# Fitting a Helical Minibinder to a DUF7114 Protein

A binder at this site must cover a stretch of aromatic and aliphatic side chains while accommodating the charges scattered among them. The target is a DUF7114 family protein from Natronomonas, and the binder is a 66-residue miniprotein that meets it with two helices. All structures and changes in binding here come from computation, not experiment.

Target sequence: MDEASNVRATALELTSDIERTPLGERIDSLLQDASMTPGALTVLTARTLGGDEFVEAAATRGVGVQLSYEGLRLARALVHDNAIWAAEDRTDGYIELLVSEVLVSRGFYHLARTEASDTAIQTVRRFARNQTRRQVPNFDPADLEGTLEGDILRLAVEAGATLVYPDPPAEAIAYADRLAEELDTTPLPDAEVALAGAREELRGITVSEATADRSATADQSR

Starting binder: MSSDDDKDEKIDKFEKKHNKKFKKAKKKLQKYIDDGDDDEEKLREIIGEFFGLMDDLVDFFDKLFN

Backbone model:
């Protein structure tokens, strides 16, 4: 899928300044293997709502969303699953924790000046609160399953949509919520699978805008 | 010299402070690993410092733009 390939290429470019070290090598490997679903959704949203002229700017915002997800997903795994820390060589856990912080910071710097900044802020804050909640006695892990993925999908659509419309269409945000319910997986699946219906759902919003414009033009012709 | 120059200066100061905190947390984690330390509470505290860096980041930008 072109949007996913574009985000992957852009992410590799925007992180190319990181030195060739175990940290930099791990980031490169992670981005080569990542599904790109969040970032691809950002590009697809902007492209479908506004056209191809938004793709380049959307790819940068999409990288912001993607890096934020990958960083927070790693942080969740490091706290939730102790297998990394139980290994005789803990170097992998050390590198993953550093990668997590770098990816969240880099992703956030791409989003902080955008219209999606408040959603990005709340995504990180909700993640942090949920880590605290996990530590109370009798916490049920099922209560938090998929909450990060849902927040990331909403952030992805908002980041893309606000390139075209300063206030995102309520229908686009509603689609993000439906997509989160439909996928119901952690981590998010590959973009070609996850986003198979997204273009048609988002195109419905564009058709409504085009129909309204045609009606206004017809009135002037009279 | 007012709103945009002031924000850029605040961002520069924050980035320097944030990078110092990151380096400090990285150093604590490296020492924990190098010493072969097995204190689980100490490891949890070090991991918590990295989550604190994420919280500092979003708190700073929230205050700057809102």
């Amino acid at each position: 899928m072109d949007e996913a390939s574009n985000v992957r290429a852009t992410a590799l470019e925007l992180t190319s300044d990181i030195e060739r070290t175990p940290l930099g090598e791990r980031i490169d490997s992670l981005l080569q293997d990542a599904s790109m679903t969040p970032g691809a959704l950002t590009v697809l949203t902007a492209r479908t709502l506004g056209g191809d002229e938004f793709v380049e700017a959307a790819a940068t915002r999409g990288v912001g969303v993607q890096l934020s997800y990958e960083g927070l997903r790693l942080a969740r795994a490091l706290v939730h699953d102790n297998a990394i820390w139980a290994a005789e060589d803990r170097t992998d856990g050390y590198i993953e924790l550093l990668v997590s912080e770098v990816l969240v910071s880099r992703g956030f710097y791409h989003l902080a000046r955008t219209e999606a900044s408040d959603t990005a802020i709340q995504t990180v804050r909700r993640f942090a609160r949920n880590q605290t909640r996990r530590q109370v006695p009798n916490f049920d892990p099922a209560d938090l399953e998929g909450t990060l993925e849902g927040d990331i999908l909403r952030l992805a659509v908002e980041a893309g949509a606000t390139l075209v419309y300063p206030d995102p269409p309520a229908e686009a945000i509603a689609y993000a919520d439906r997509l989160a319910e439909e996928l119901d997986t952690t981590p998010l699946p590959d973009a070609e699978v996850a986003l198979a219906g997204a273009r048609e759902e988002l195109r419905g919003i564009t058709v409504s805008e085009a129909t309204a414009d045609r009606s206004a033009t017809a009135d002037q012709s009279r | 010299m007012s709103s945009d120059d002031d924000k850029d200066e605040k961002i520069d100061k924050f980035e320097k402070k944030h990078n110092k905190k990151f380096k400090k947390a990285k150093k604590k984690l490296q020492k924990y690993i190098d010493d072969g330390d097995d204190d689980e509470e100490k490891l949890r505290e070090i991991i918590g410092e990295f989550f604190g860096l994420m919280d500092d980041l979003v708190d700073f930008f929230d205050k700057l733009f809102n």

Each design is compared with the baseline, the best design up to that point.

## 1. F51I

The swap F51I, in helix 2, ranks far better than the start. Binder Phe51 lies against target Ala75 and Val79, whereas isoleucine meets Phe127, Ala128 and Gln131. Contacts shift elsewhere too, with binder Leu29 reaching target Trp85, so the smaller, branched side chain may let both helices settle differently. This design becomes the baseline.

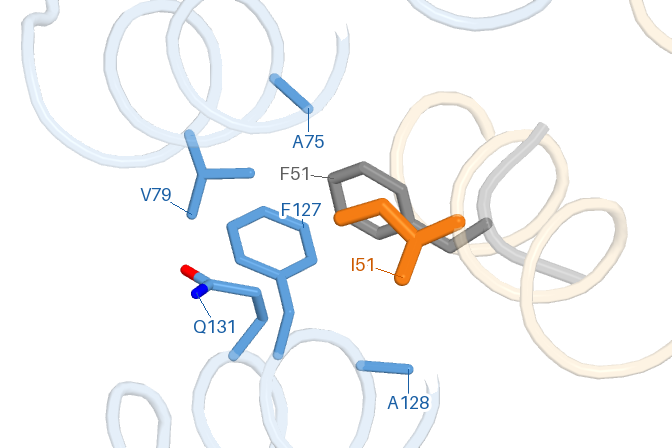
F51I, with the old side chain gray, the new one orange, and target Ala75, Val79, Phe127, Ala128 and Gln131 blue. Only one of the repeated predictions is pictured each time, with dashes for its possible hydrogen bonds; the text counts only contacts that most of the models share.

## 2. L43N/F61Y

L43N/F61Y, in helix 2, is computed to be strongly unfavorable. Binder residue 43 trades packing against target Trp85 for a hydrogen bond to Tyr94, while the ring at 61 leaves target Tyr109 for Ile121. Lost nonpolar cover on Trp85 is a plausible cost, though either swap could be responsible.

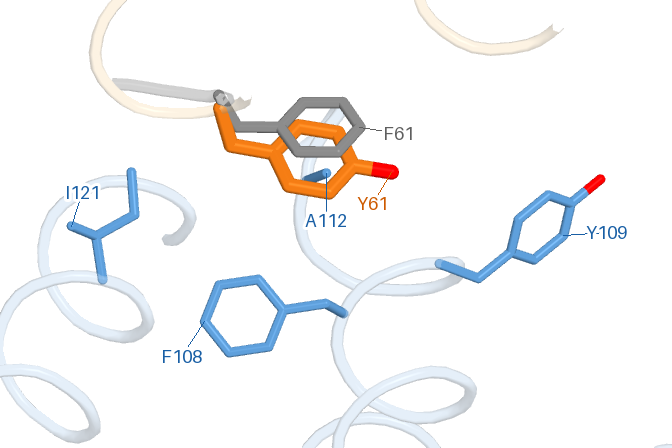
F61Y beside target Phe108, Tyr109, Ala112 and Ile121.

## 3. E15L

With E15L in helix 1, the design ranks much lower. Binder Glu15 rests against target Tyr109 and hydrogen-bonds to it, but leucine finds no lasting contact. A long, flexible side chain with a polar tip may suit this position better than a branched hydrocarbon.

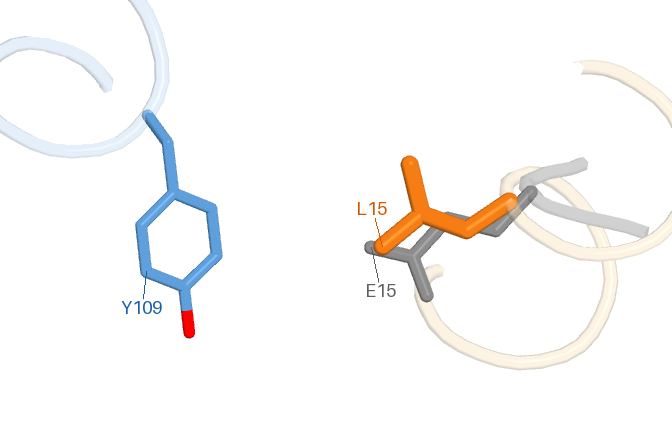
E15L next to target Tyr109.

## 4. M54A/L57A

M54A/L57A is expected to reduce affinity sharply. From the middle of helix 2, Met54 covers target Ser100, Glu101 and Val104, and Leu57 covers Ser105, Phe108 and Tyr109. Two alanines would probably leave a hollow, although the variant cannot be placed reliably on the target.

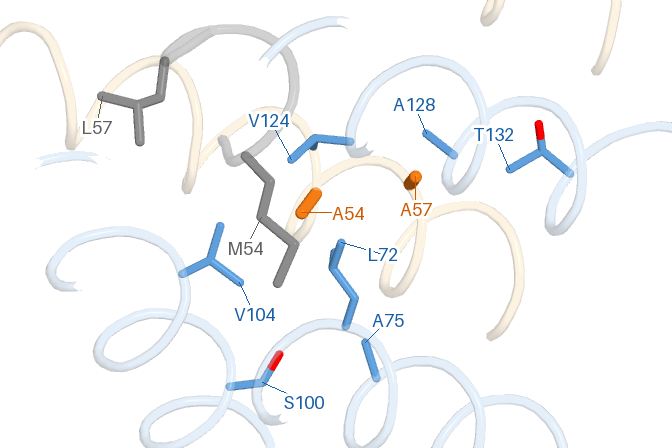
M54A/L57A amid target residues including Ser100, Val104 and Val124.

## 5. K26Y/I33D

The helix 1 pair K26Y/I33D ranks far worse. In the baseline, Lys26 lies along target Tyr94 and Leu98, and Ile33 against Arg90 and Tyr94. A rigid ring might crowd this patch, or a carboxylate might resist burial, but the new binding geometry is uncertain.

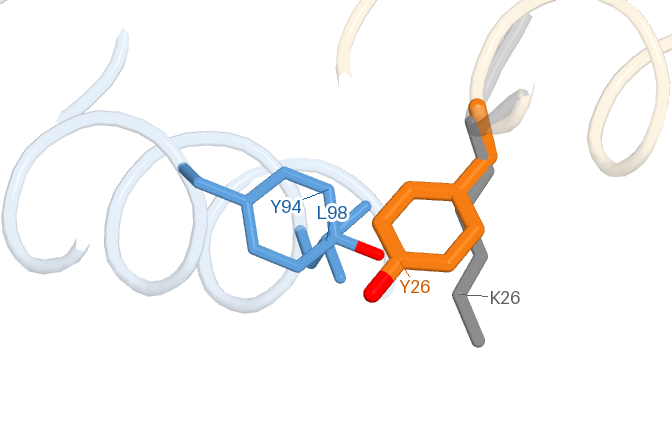
K26Y, laid onto the baseline pose, near target Tyr94 and Leu98.

## 6. M54A/V58I

Combining M54A and V58I is computed to be highly unfavorable. Binder Val58 normally nestles among target Phe108, Ile121 and Val124. Extra bulk there does not appear to compensate for removing methionine one helical turn away, and no dependable arrangement of the complex emerges.

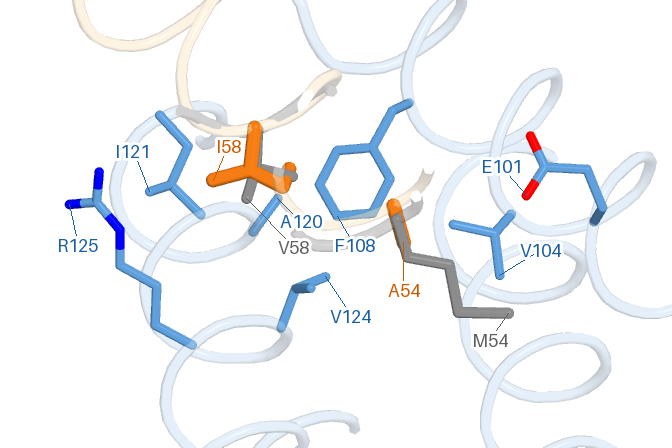
M54A/V58I with target residues including Glu101, Val104, Phe108 and Ile121.

## 7. K26R/V58I

K26R/V58I ranks far lower, although both swaps are conservative. Arginine broadens the side chain that touched target Tyr94 and Leu98, and isoleucine enlarges the one facing Phe108, Ile121 and Val124. Both designs containing V58I lack a trustworthy pose, which suggests limited room at binder position 58 without isolating the cause.

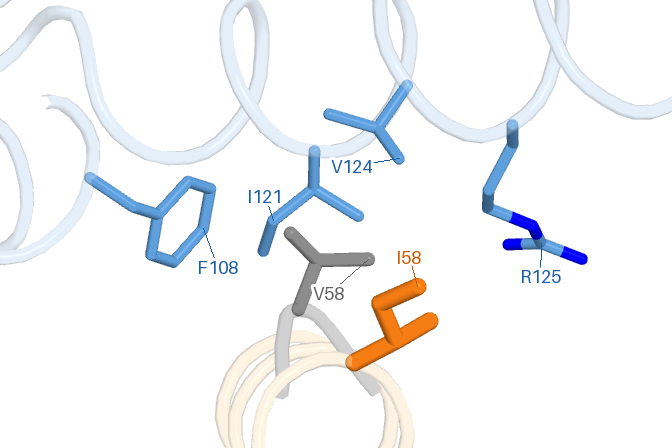
V58I among target Phe108, Ile121, Val124 and Arg125.

## 8. Q30L

A large drop in affinity is expected from Q30L, in helix 1. Binder Gln30 both packs against target Tyr94 and hydrogen-bonds to it, while leucine only grazes it. The amide seems to supply a specific interaction that hydrophobicity cannot replace.

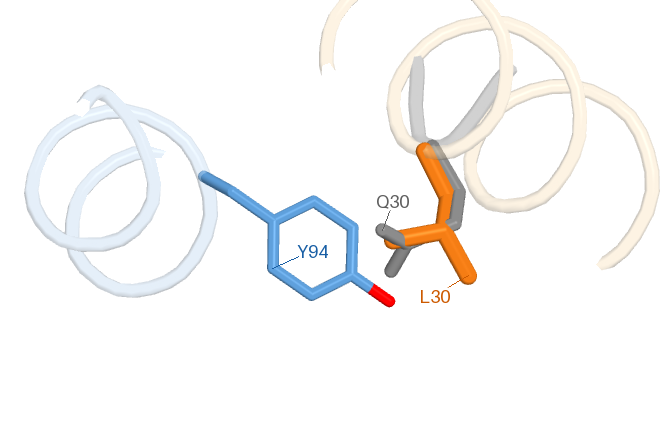
Q30L beside target Tyr94.

## 9. H18F/I47L

H18F/I47L, one swap in each helix, ranks much worse. Baseline His18 only brushes target Glu101 and Ser105, and Ile47 leans on Trp85. Phenylalanine removes polarity and leucine moves a branch point, but with the variant's placement unresolved, the contacts do not explain the result.

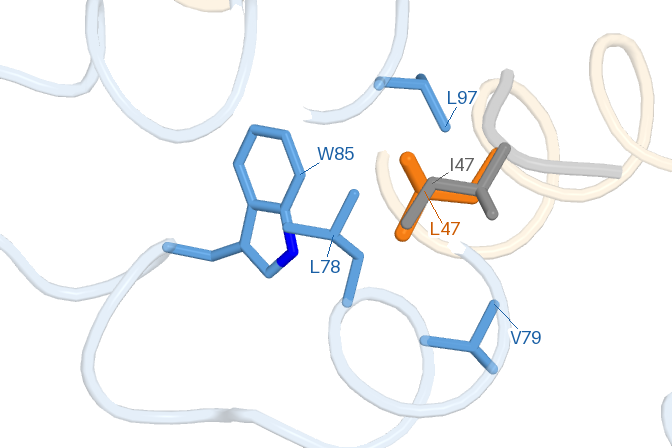
I47L with target Leu78, Val79, Trp85 and Leu97.

## 10. F22R/Y32E

In helix 1, F22R/Y32E is computed to be very unfavorable. Binder Arg22 forms a salt bridge with target Glu101 but gives up phenylalanine's packing against Leu98 and Glu101. Binder residue 32 loses its faint contact with target Arg90. The new ion pair apparently cannot repay these losses.

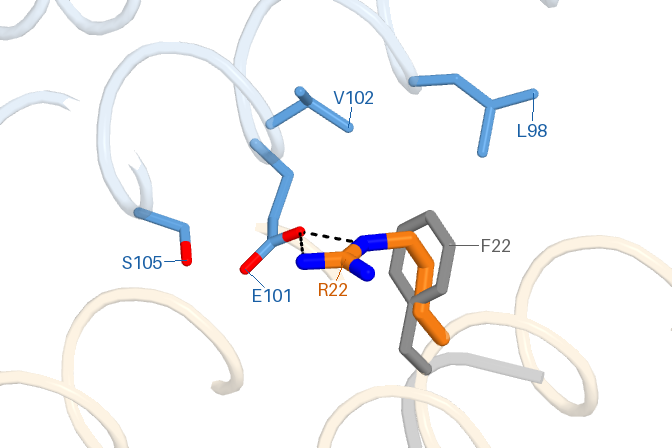
F22R near target Leu98, Glu101, Val102 and Ser105.

## 11. E15K/E40K

The double charge reversal E15K/E40K ranks higher. Binder Lys15 still lies against target Tyr109, though without glutamate's hydrogen bond, and position 40, in helix 2, has no stable target contact before or after. The contacts do not explain the gain, but a less negative binder may better suit this acidic target. Both swaps join the baseline.

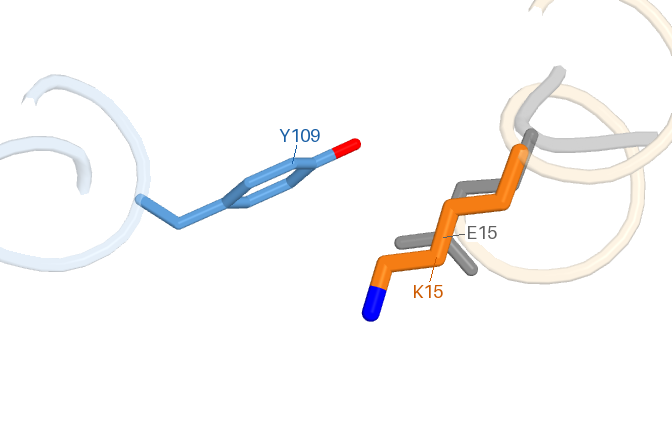
E15K alongside target Tyr109.

## 12. D55L/V58A

D55L/V58A, in helix 2, is expected to enhance affinity. Binder Leu55 keeps aspartate's contact with target Ala128 and adds Arg125, whose long aliphatic stem can accept nonpolar packing. Ala58 retains valine's partners, and binder Leu57 now reaches target Val104. Together the swaps may seat the helix more snugly, and both are carried forward.

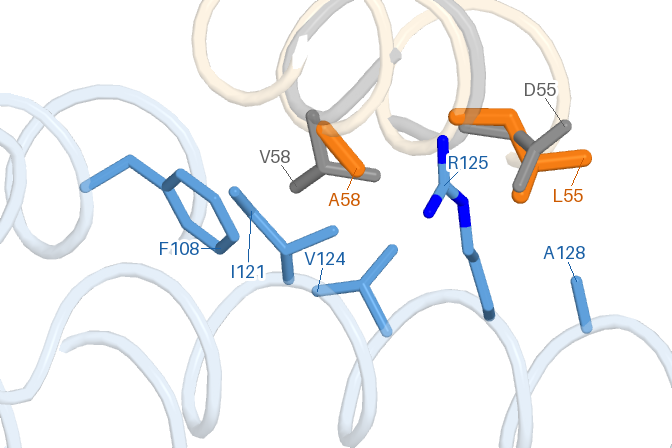
D55L/V58A facing target Phe108, Ile121, Val124, Arg125 and Ala128.

## 13. I47A/A58D

Against this new baseline, I47A/A58D ranks far worse. Alanine shortens the binder side chain that covered target Trp85 and Leu97, while aspartate would point a charge at nonpolar Phe108, Ile121 and Val124. Either could be costly, and the modelled complex is too uncertain to distinguish them.

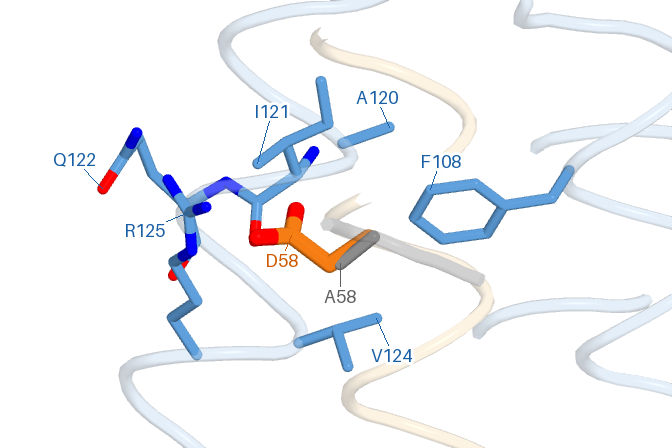
A58D, laid onto the baseline pose, with target residues including Phe108, Ile121 and Val124.

## 14. F50N/F61L

Replacing two helix 2 rings through F50N/F61L is expected to reduce affinity greatly. Binder Asn50 keeps target Leu97 but loses Leu98, whereas Leu61 retains phenylalanine's partners. Binder Leu53 and Leu57 also slip away from target Glu101 and Val104, respectively, suggesting looser packing along the helix.

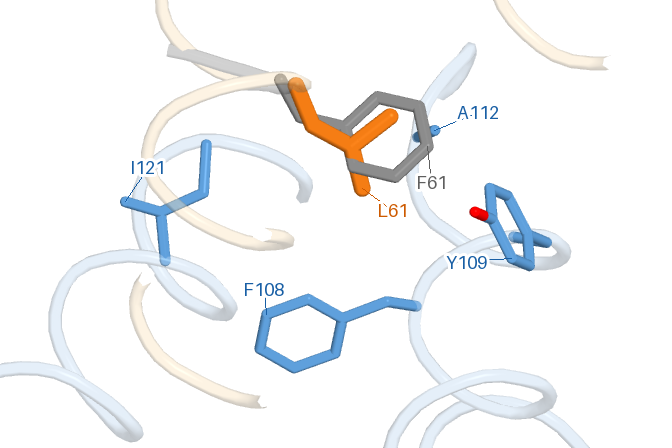
F61L with target Phe108, Tyr109, Ala112 and Ile121.

## 15. M54N/F61W

M54N/F61W ranks lower, by a more moderate margin. Shorter, polar Asn54 holds target Val104 but no longer reaches Ser100 or Glu101. Binder Trp61 keeps target Phe108 and Ala112, yet Tyr109 loses contact with both it and binder Lys15. Too little bulk at 54 or too much at 61 could account for this.

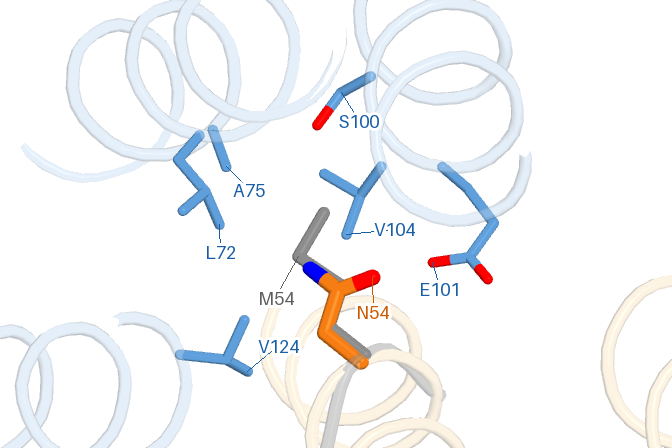
M54N among target residues including Ser100, Glu101 and Val104.

## 16. F50L

On its own, F50L is computed to be strongly unfavorable. Like asparagine earlier, leucine at binder position 50 touches target Leu97 but misses Leu98. Hydrophobicity alone therefore seems insufficient, and the ring's reach across both leucines probably matters.

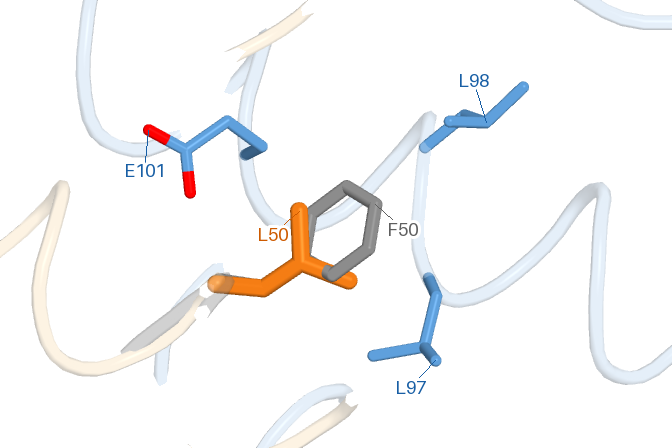
F50L beside target Leu97, Leu98 and Glu101.

## What the target wants

The best design is design 12, which carries E15K/E40K/F51I/D55L/V58A and ranks far better than the start, with a confidently predicted interface.

Final binder: MSSDDDKDEKIDKFKKKHNKKFKKAKKKLQKYIDDGDDDKEKLREIIGEFIGLMLDLADFFDKLFN

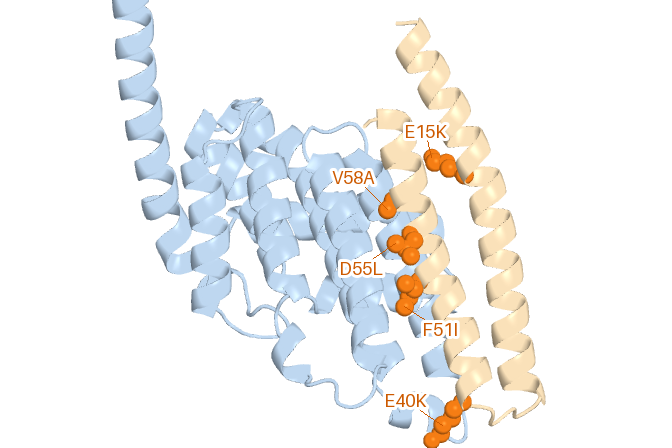
The final complex, with the target pale blue, the binder pale orange, and side chains that differ from the start as orange spheres.

The predictions favor a closely sized nonpolar face on binder helix 2. Single swaps support phenylalanine at 50, spanning target Leu97 and Leu98, and isoleucine at 51, against Phe127 and Ala128. Paired swaps argue less directly for keeping binder Leu43 and Ile47 over target Trp85, keeping binder Met54, Leu57 and Phe61 along the target helix bearing Val104 and Phe108, and combining leucine at 55 with alanine at 58.

On helix 1, they favor Phe22 against target Leu98, a hydrogen-bonding Gln30 at Tyr94, and a long, polar-tipped residue at 15 beside Tyr109, with lysines at 15 and 40 preferred as a pair. Binder Asp8, Asp59 and Asp62 form modelled salt bridges to target Arg113 or Arg125, though their contribution is untested. The predictions discourage trading nonpolar packing for new polar bonds, putting leucine at 15 or 30, and, more tentatively, adding bulk or charge at 58.